User: An exposed phenylalanine near the N-terminus marks this site on an AmiR/NasT family two-component response regulator from Burkholderiales. How does my minibinder sit against it?

Target: MNIGIKRLFEDLRGTRVIVIHPEGAECSVLVNQLKRFGCRVSTVWPCPPEPPRDSEVIFVLIPAEAGTTHFWSVVDCDAVIVALVEYENPTILKGIIDINAQAVINKPFRPTGILSTLILARANKGYQDRLLVKIKKLEENLRSRREIERAVKILAERHGLTDIQAYEQIRRQATHKRISISELCAVINSASSVLDGLWPIDS

Starting binder: SMSEKFKKALKPIKGETDEEKLERFDKPLEEYLDYVDDGGGDDEEEEEEFYIFLYEKLKVFARVKYGIDDDDDFYALFQ

Predicted starting complex, target first:
């Protein structure tokens, strides 16, 4: 059994969903299906000037004639965005791109298509978020490596040490001071003229 | 039973395209949702078979709609 699928399906209960679509039979199909999944559904029309902040999923109609700029051109929204479209023309395609939709549903709405789209859009958003966390960690690691390399060079040059010897002194000092190597290297880099008093240290 | 319906739906049909498979999968899904609406769905075996079916349905949907052909790429979505 795939526990990720079960979790995503069961988590639909209580999920806060906003449907941005004119009232009518088509809107009712979508809303009724979302309620059937246990979602907490509200509707609004026309599209608000800013993305609703208390929703986890936003279904939004991209009108065939989108004459206004009420789409959120810079998406600072954590919600999963699903575009609802009647036709694929250049205006609608631009609207989908501008709102940074995670998925698209063409009219007429099929009940089972709604579920599949919703689950995969949320899974994809979760995957993207996990990748961003990994990217941020890699960036932090690279910054730390550059800081360590610079501090090693400073100490090796000032004290006539090899890079290996300078690194070992940094490691021993970090242990003695009960701080990380990265923290000590940052101090060394920012106050290099002051650090003469840290070297030599009685080993 | 719903378990047997899911097992039947998962059996391959020779020559069936992915698009045809997705269309065929709609009925068992709707029947299960109706079954749960009517007070069913408390059977752990039926629930397990449903999630096996749902996983396969979503994999085919991802292939057709998003071009995700690699099983490891699909699985990563749910990690």
């Amino acid at each position: 059994m795939n526990i990720g699928i079960k979790r995503l399906f069961e988590d639909l209960r209580g999920t806060r969903v906003i449907v941005i679509h004119p009232e009518g039979a088509e809107c009712s199909v979508l809303v009724n299906q979302l309620k059937r999944f246990g979602c907490r559904v509200s509707t609004v029309w026309p599209c608000p000037p800013e993305p609703p902040r208390d929703s986890e999923v936003i279904f939004v109609l991209i009108p065939a004639e989108a004459g206004t700029t009420h789409f959120w051109s810079v998406v600072d929204c954590d919600a999963v965005i699903v575009a609802l479209v009647e036709y694929e023309n250049p205006t609608i395609l631009k609207g989908i791109i501008d709102i940074n939709a995670q998925a698209v549903i063409n009219k007429p709405f099929r009940p089972t298509g709604i579920l599949s789209t919703l689950i995969l859009a949320r899974a994809n958003k979760g995957y993207q978020d996990r990748l961003l966390v990994k990217i941020k960690k890699l960036e932090e690691n690279l910054r730390s490596r550059r800081e360590i390399e610079r501090a090693v060079k400073i100490l090796a040059e000032r004290h006539g040490l090899t890079d290996i010897q300078a690194y070992e002194q940094i490691r021993r000092q970090a242990t003695h001071k009960r701080i990380s190597i990265s923290e000590l290297c940052a101090v060394i880099n920012s106050a290099s003229s002051v650090l003469d008093g840290l070297w030599p240290i009685d080993s | 039973s719903m378990s047997e319906k899911f097992k039947k739906a998962l059996k391959p049909i020779k020559g069936e395209t992915d698009e045809e498979k997705l269309e065929r999968f709609d009925k068992p899904l709707e029947e299960y949702l109706d079954y749960v609406d009517d007070g069913g769905g408390d059977d752990e075996e039926e629930e397990e078979e449903f999630y096996i079916f749902l996983y396969e349905k979503l994999k085919v949907f991802a292939r057709v709609k998003y071009g995700i052909d690699d099983d490891d790429d699909f699985y990563a979505l749910f990690q």

Reply: Binder helix 3 lies across that residue, target Phe9, with helices 2 and 4 contacting the surrounding surface. All structures and binding outcomes here are computed, not measured. Each variant is compared with the template, the best design so far, initially your starting sequence.

User: Binder Leu58, in helix 3, nestles against target Ile5, Ser116, Ile119 and Leu120. Is complex formation favoured or disfavoured by L58Y?

Reply: Strongly disfavoured, in the prediction. No reliable binding arrangement emerges. Tyrosine is probably too bulky and polar for this largely hydrophobic hollow.

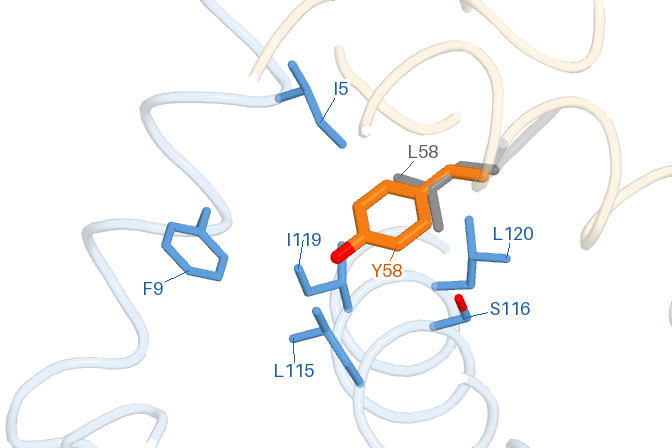
L58Y (old side chain gray, new orange) with target Ile5, Ser116, Ile119 and Leu120 (blue). Here and below, any dashes link polar atoms that lie close in one sampled model; the text follows the consensus of the predictions, so the two can differ.

User: In helix 2, binder Glu23 grazes target Arg110, and binder Asp34 salt-bridges target Arg36. Briefly: E23K with D34S, and binding?

Reply: No predicted effect, so the template stays. Lys23 has no lasting contact, while Ser34 hydrogen-bonds to target Arg36, perhaps compensating for the salt bridge.

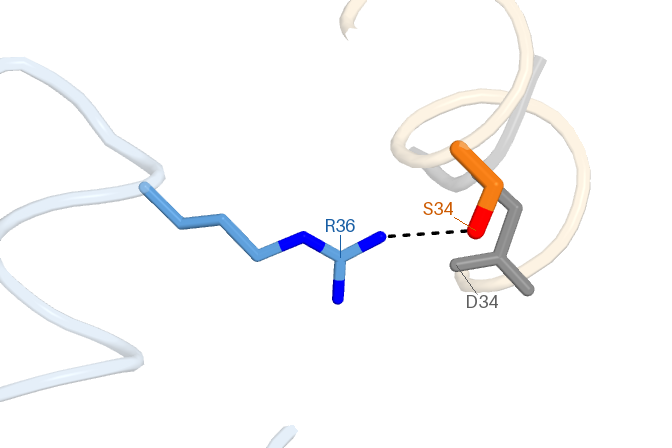
D34S beside target Arg36.

User: In helix 3, binder Glu47 pairs with target Lys6 near the like-charged Glu10, and binder Tyr55 rests on target Asn2 and Ile5. Is E47L with Y55W an upgrade or a downgrade?

Reply: A predicted downgrade. Leu47 loses the salt bridge, while Trp55 keeps tyrosine's partners, and binder helix 4 loses some contacts. Either mutation could be responsible.

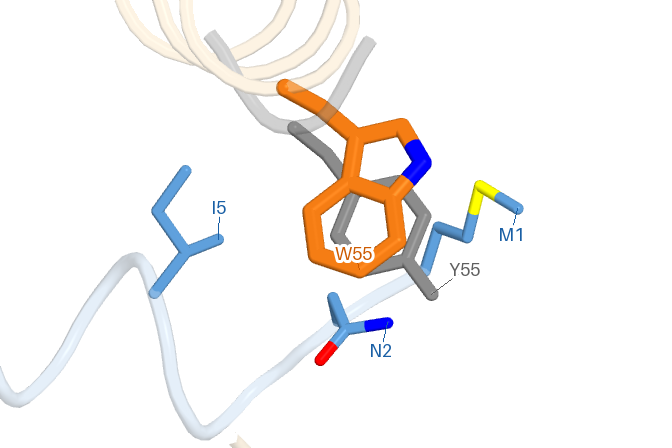
Y55W with target Met1, Asn2 and Ile5.

User: Binder Phe50, in helix 3, leans on target Phe9, and the binder's terminal Gln79 brushes target Arg130. Tell me whether F50L with Q79E affects binding.

Reply: It seems to: predicted binding weakens sharply. Leu50 hardly reaches target Phe9, while Glu79 makes a backbone hydrogen bond to target Arg130. The lost contact between aromatic rings is a plausible cause, though this pair cannot establish that.

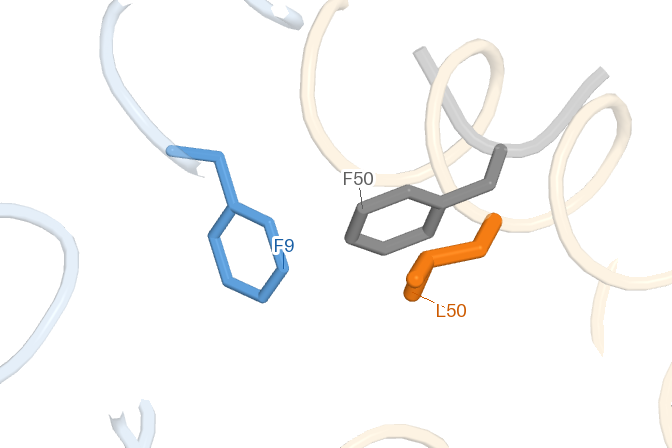
F50L beside target Phe9.

User: Is complex formation favoured or disfavoured by F50L alone, changing only that partner of target Phe9?

Reply: Strongly disfavoured, as modelled. Leu50 makes no consistent target contact. This mutation is thus damaging by itself, probably because leucine lacks the ring's reach and broad face.

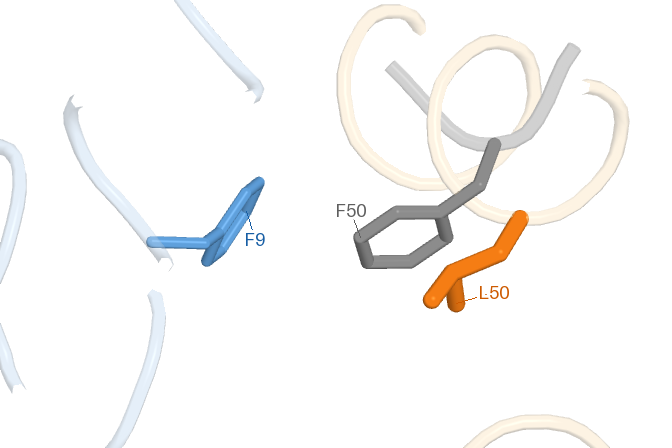
F50L as a single mutation, with target Phe9.

User: Binder Glu47 has its salt bridge to target Lys6, and binder Tyr75, in helix 4, skims target Asn2. Briefly: E47D with Y75H, and binding?

Reply: No appreciable effect is predicted. Neither new side chain holds on to the target, which suggests that this salt bridge contributes little.

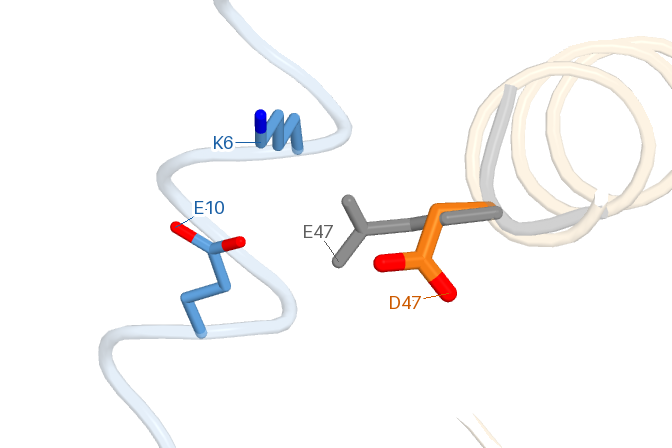
E47D with target Lys6 and Glu10.

User: Binder Leu33, in helix 2, lightly contacts target Phe9, Arg36 and Phe37, and binder Glu48, in helix 3, lies against target Met1. Is L33R with E48S an upgrade or a downgrade?

Reply: A large predicted downgrade, and the binder docks differently. Arg33 ends up against the like-charged target Arg110, and Ser48 loses contact. A charge may be unwelcome beside the target's phenylalanines, though neither mutation is isolated.

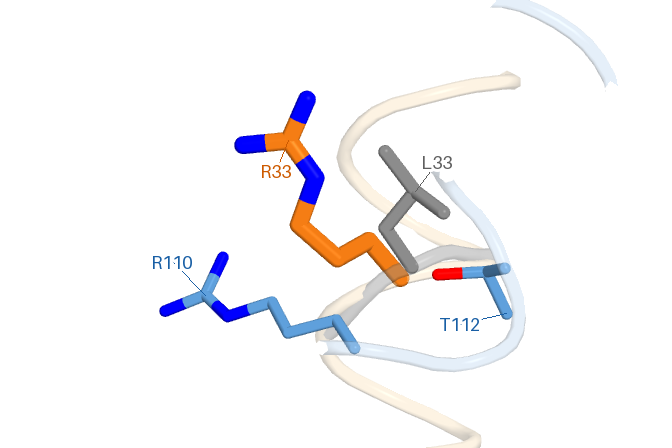
L33R with target Arg110 and Thr112, the old binder overlaid on the new pose.

User: Binder Leu77, in helix 4, touches target Asn124 and Tyr127 and makes a backbone hydrogen bond to Arg130. Tell me whether L77M affects binding.

Reply: It doesn't appear to in the prediction. Met77 settles against target Ala123 and Asn124, and binder Phe78 gains target Leu120. The flexible methionine seems to trade contacts evenly.

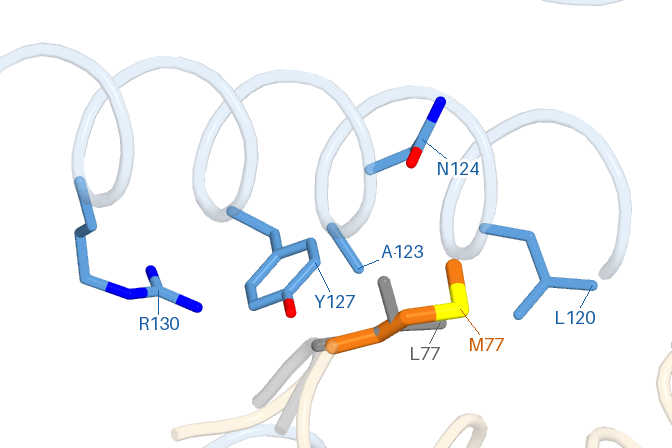
L77M with target Ala123, Asn124, Tyr127 and Arg130.

User: Back to binder Leu33, just within reach of target Phe9, Arg36 and Phe37. Is complex formation favoured or disfavoured by L33F?

Reply: Neither; predicted formation is essentially unaffected. Phe33 fits against target Phe9, Phe37 and Leu115, so there is room for a ring. The contacts don't explain why this brings no gain.

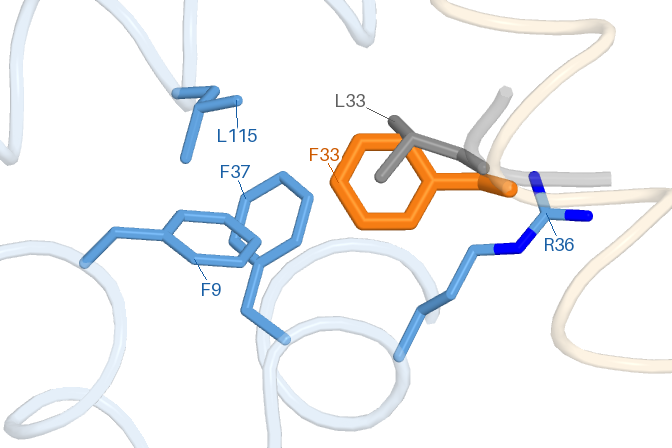
L33F among target Phe9, Arg36, Phe37 and Leu115.

User: Binder Glu30, in helix 2, salt-bridges target Arg36 and touches Thr112. Briefly: E30G and binding?

Reply: No real effect is expected. Gly30 makes a backbone hydrogen bond to target Arg36, and binder Leu33 closes on the same arginine. The glutamate looks dispensable.

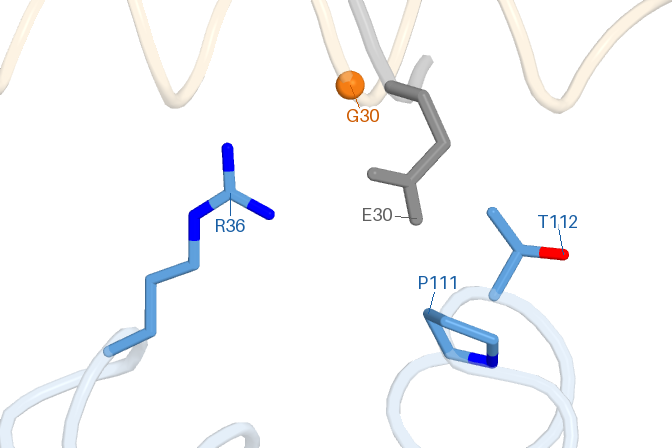
E30G with target Arg36, Pro111 and Thr112.

User: Binder Phe50 still meets target Phe9, and binder Gln79 just reaches target Arg130. Is F50I with Q79Y an upgrade or a downgrade?

Reply: A steep downgrade in predicted binding. Ile50 loses target Phe9, while Tyr79 hydrogen-bonds to the backbone of target Gly4. Given F50L, the missing ring is the likelier cause.

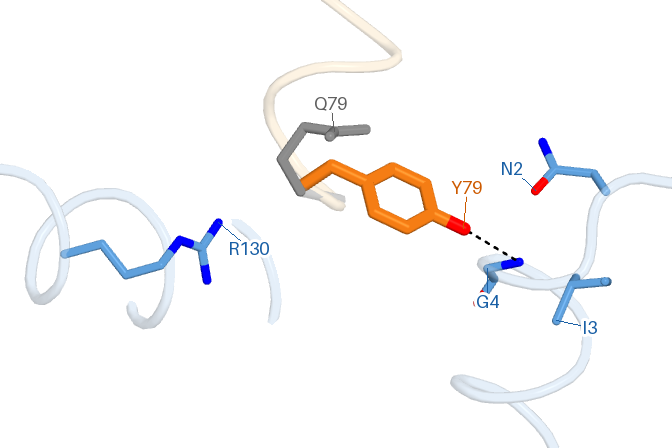
Q79Y with target Asn2, Ile3, Gly4 and Arg130.

User: Tell me whether E30Q affects binding, putting an amide where the binder's glutamate meets target Arg36 and Thr112.

Reply: It seems to: predicted binding improves, and this variant becomes the template. Gln30 hydrogen-bonds to target Gln33 and Arg36, and binder Leu33 settles onto target Arg36 and Phe37, although binder Asp26 lets go of target Arg110 and Thr112. Glycine also removes the charge without helping, so the amide's hydrogen bonding probably matters.

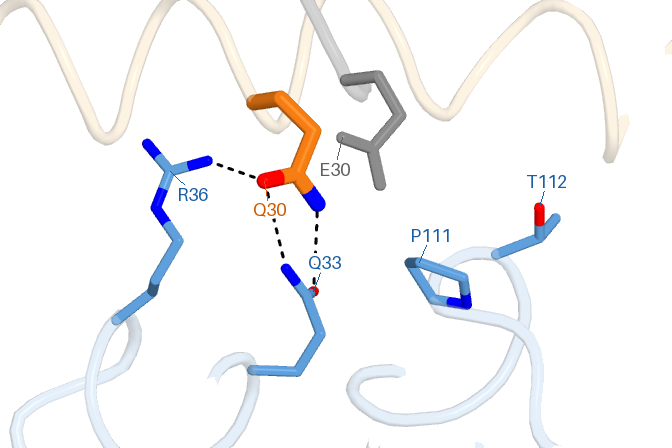
E30Q with target Gln33, Arg36, Pro111 and Thr112.

User: Binder Phe61, in helix 3, covers target Ser116, Thr117 and Leu120. Is complex formation favoured or disfavoured by F61Q?

Reply: Heavily disfavoured, by prediction. Gln61 keeps those neighbours and even hydrogen-bonds to target Thr117. Presumably that cannot replace a broad nonpolar ring shielding target Leu120 from water.

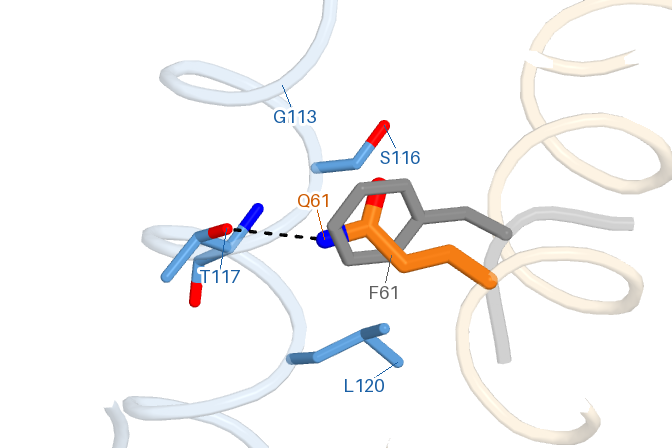
F61Q with target Ser116, Thr117 and Leu120.

User: Binder Tyr51, in helix 3, contacts target Met1, Lys6 and Phe9 and hydrogen-bonds to Glu10. Binder Tyr55 sits on target Asn2 and Ile5. Briefly: Y51W with Y55W, and binding?

Reply: The pair greatly impairs predicted binding. Trp51 loses target Met1 and the bond to Glu10, while Trp55 keeps its partners. The larger rings may fit poorly, but Y55W is never tried alone, so the blame cannot be divided.

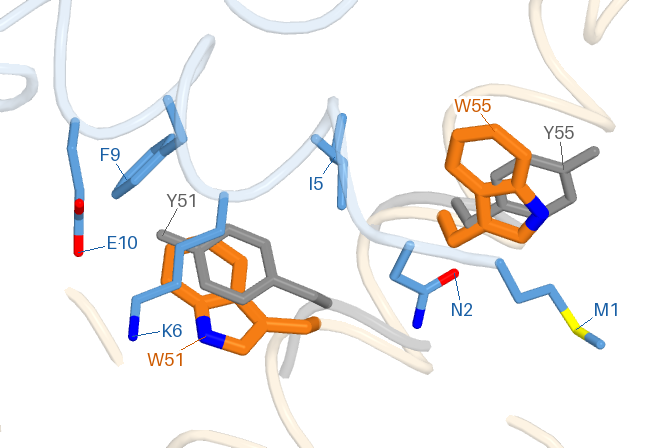
Y51W and Y55W with target Met1, Asn2, Ile5, Lys6, Phe9 and Glu10.

User: In this template, binder Glu23 salt-bridges target Arg110, and binder Lys57, in helix 3, hydrogen-bonds to target Ser116 and the Thr112 backbone. Is E23I with K57L an upgrade or a downgrade?

Reply: A predicted upgrade, and both join E30Q in the template. Ile23 lies against target Arg110 and Leu57 against target Thr112. Binder Asp26 regains its salt bridge to target Arg110, and binder Leu22 adds a backbone hydrogen bond to target Thr112. Nonpolar side chains may be cheaper to bury here than charges, though neither mutation can take sole credit.

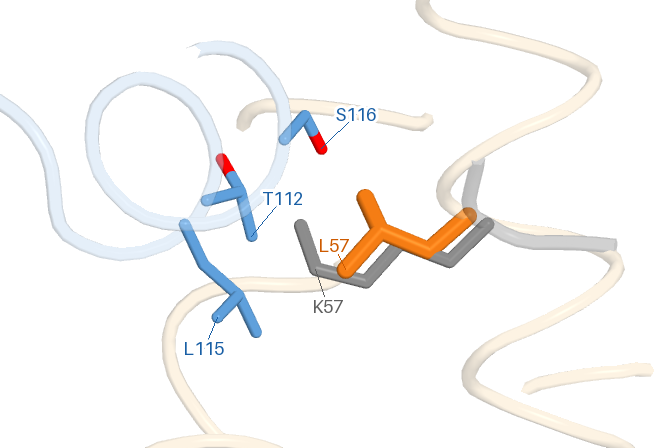
K57L with target Thr112, Leu115 and Ser116.

User: Binder Phe25, in helix 2, grazes target Thr112, and binder Phe78, in helix 4, sits among target Gly4, Ile5, Leu8, Leu120 and Ala123. Tell me whether F25Y with F78L affects binding.

Reply: It doesn't appear to, as computed, so neither is kept. Tyr25 remains marginal, and Leu78 retains only target Ile5. The contacts don't explain why losing so much packing costs so little.

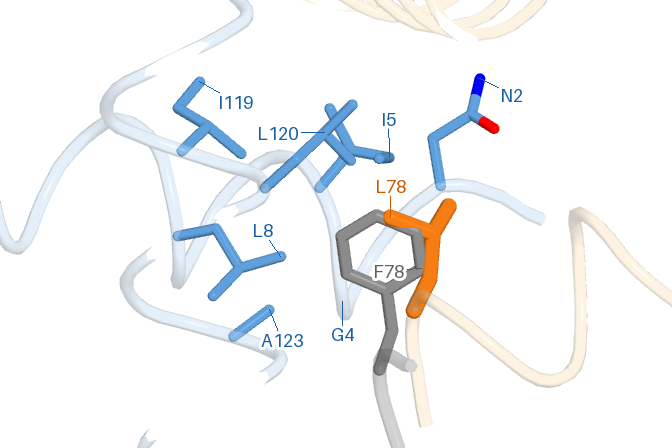
F78L with target Gly4, Ile5, Leu8, Leu120 and Ala123.

User: Binder Leu29, in helix 2, tucks against target Pro111, Thr112 and Leu115. Is complex formation favoured or disfavoured by L29R?

Reply: Strongly disfavoured in the prediction, which cannot place the binder with confidence. A long, charged side chain probably cannot be buried on this mostly nonpolar patch.

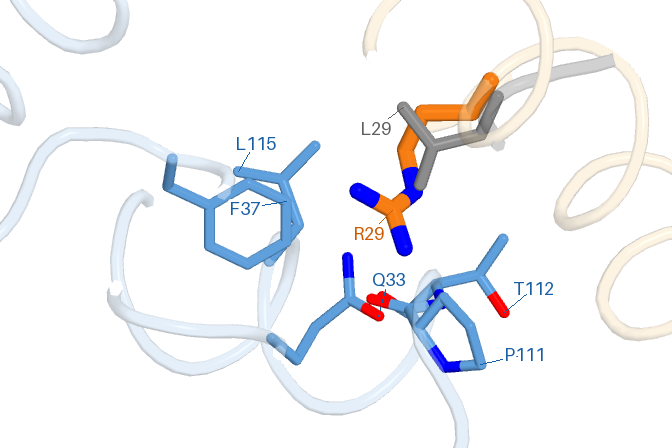
L29R overlaid on the template's pose, with target Phe37, Pro111, Thr112 and Leu115.

User: Which design comes out best overall?

Reply: The one carrying E23I, E30Q and K57L. Its interface is confidently modelled, and its predicted binding is far better than the starting binder's.

Final binder: SMSEKFKKALKPIKGETDEEKLIRFDKPLQEYLDYVDDGGGDDEEEEEEFYIFLYELLKVFARVKYGIDDDDDFYALFQ

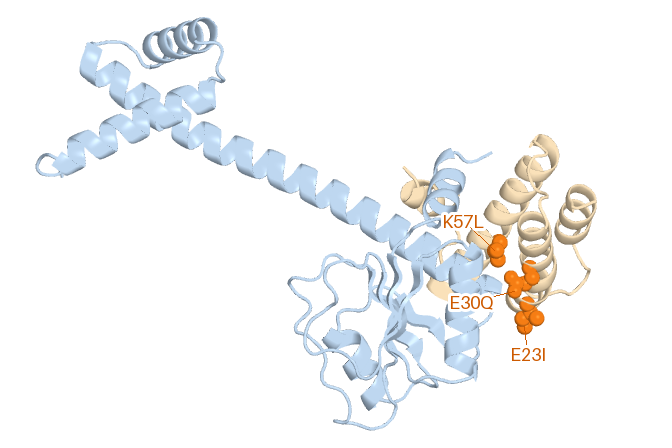
The final complex, with the target pale blue, the binder pale orange and the mutated side chains as orange spheres.

User: What does this target want from a binder?

Reply: The predictions favour a hydrophobic centre. On the binder, that means an aromatic Phe50 against target Phe9, Phe61 over target Leu120, Leu58 between target Ile5 and Ile119, and Leu29 by target Leu115. Binder Tyr51 and Tyr55 are best kept, though that evidence comes from paired mutations.

Around this centre, they favour a neutral amide at binder position 30, facing target Gln33 and Arg36, and nonpolar side chains at binder positions 23 and 57 together, by target Arg110 and Thr112. Binder positions 34, 77 and 78 tolerate the substitutions tried.

They disfavour aliphatic replacements at binder position 50, a bulky ring at 58, a polar side chain at 61, and arginine at 29 and possibly 33.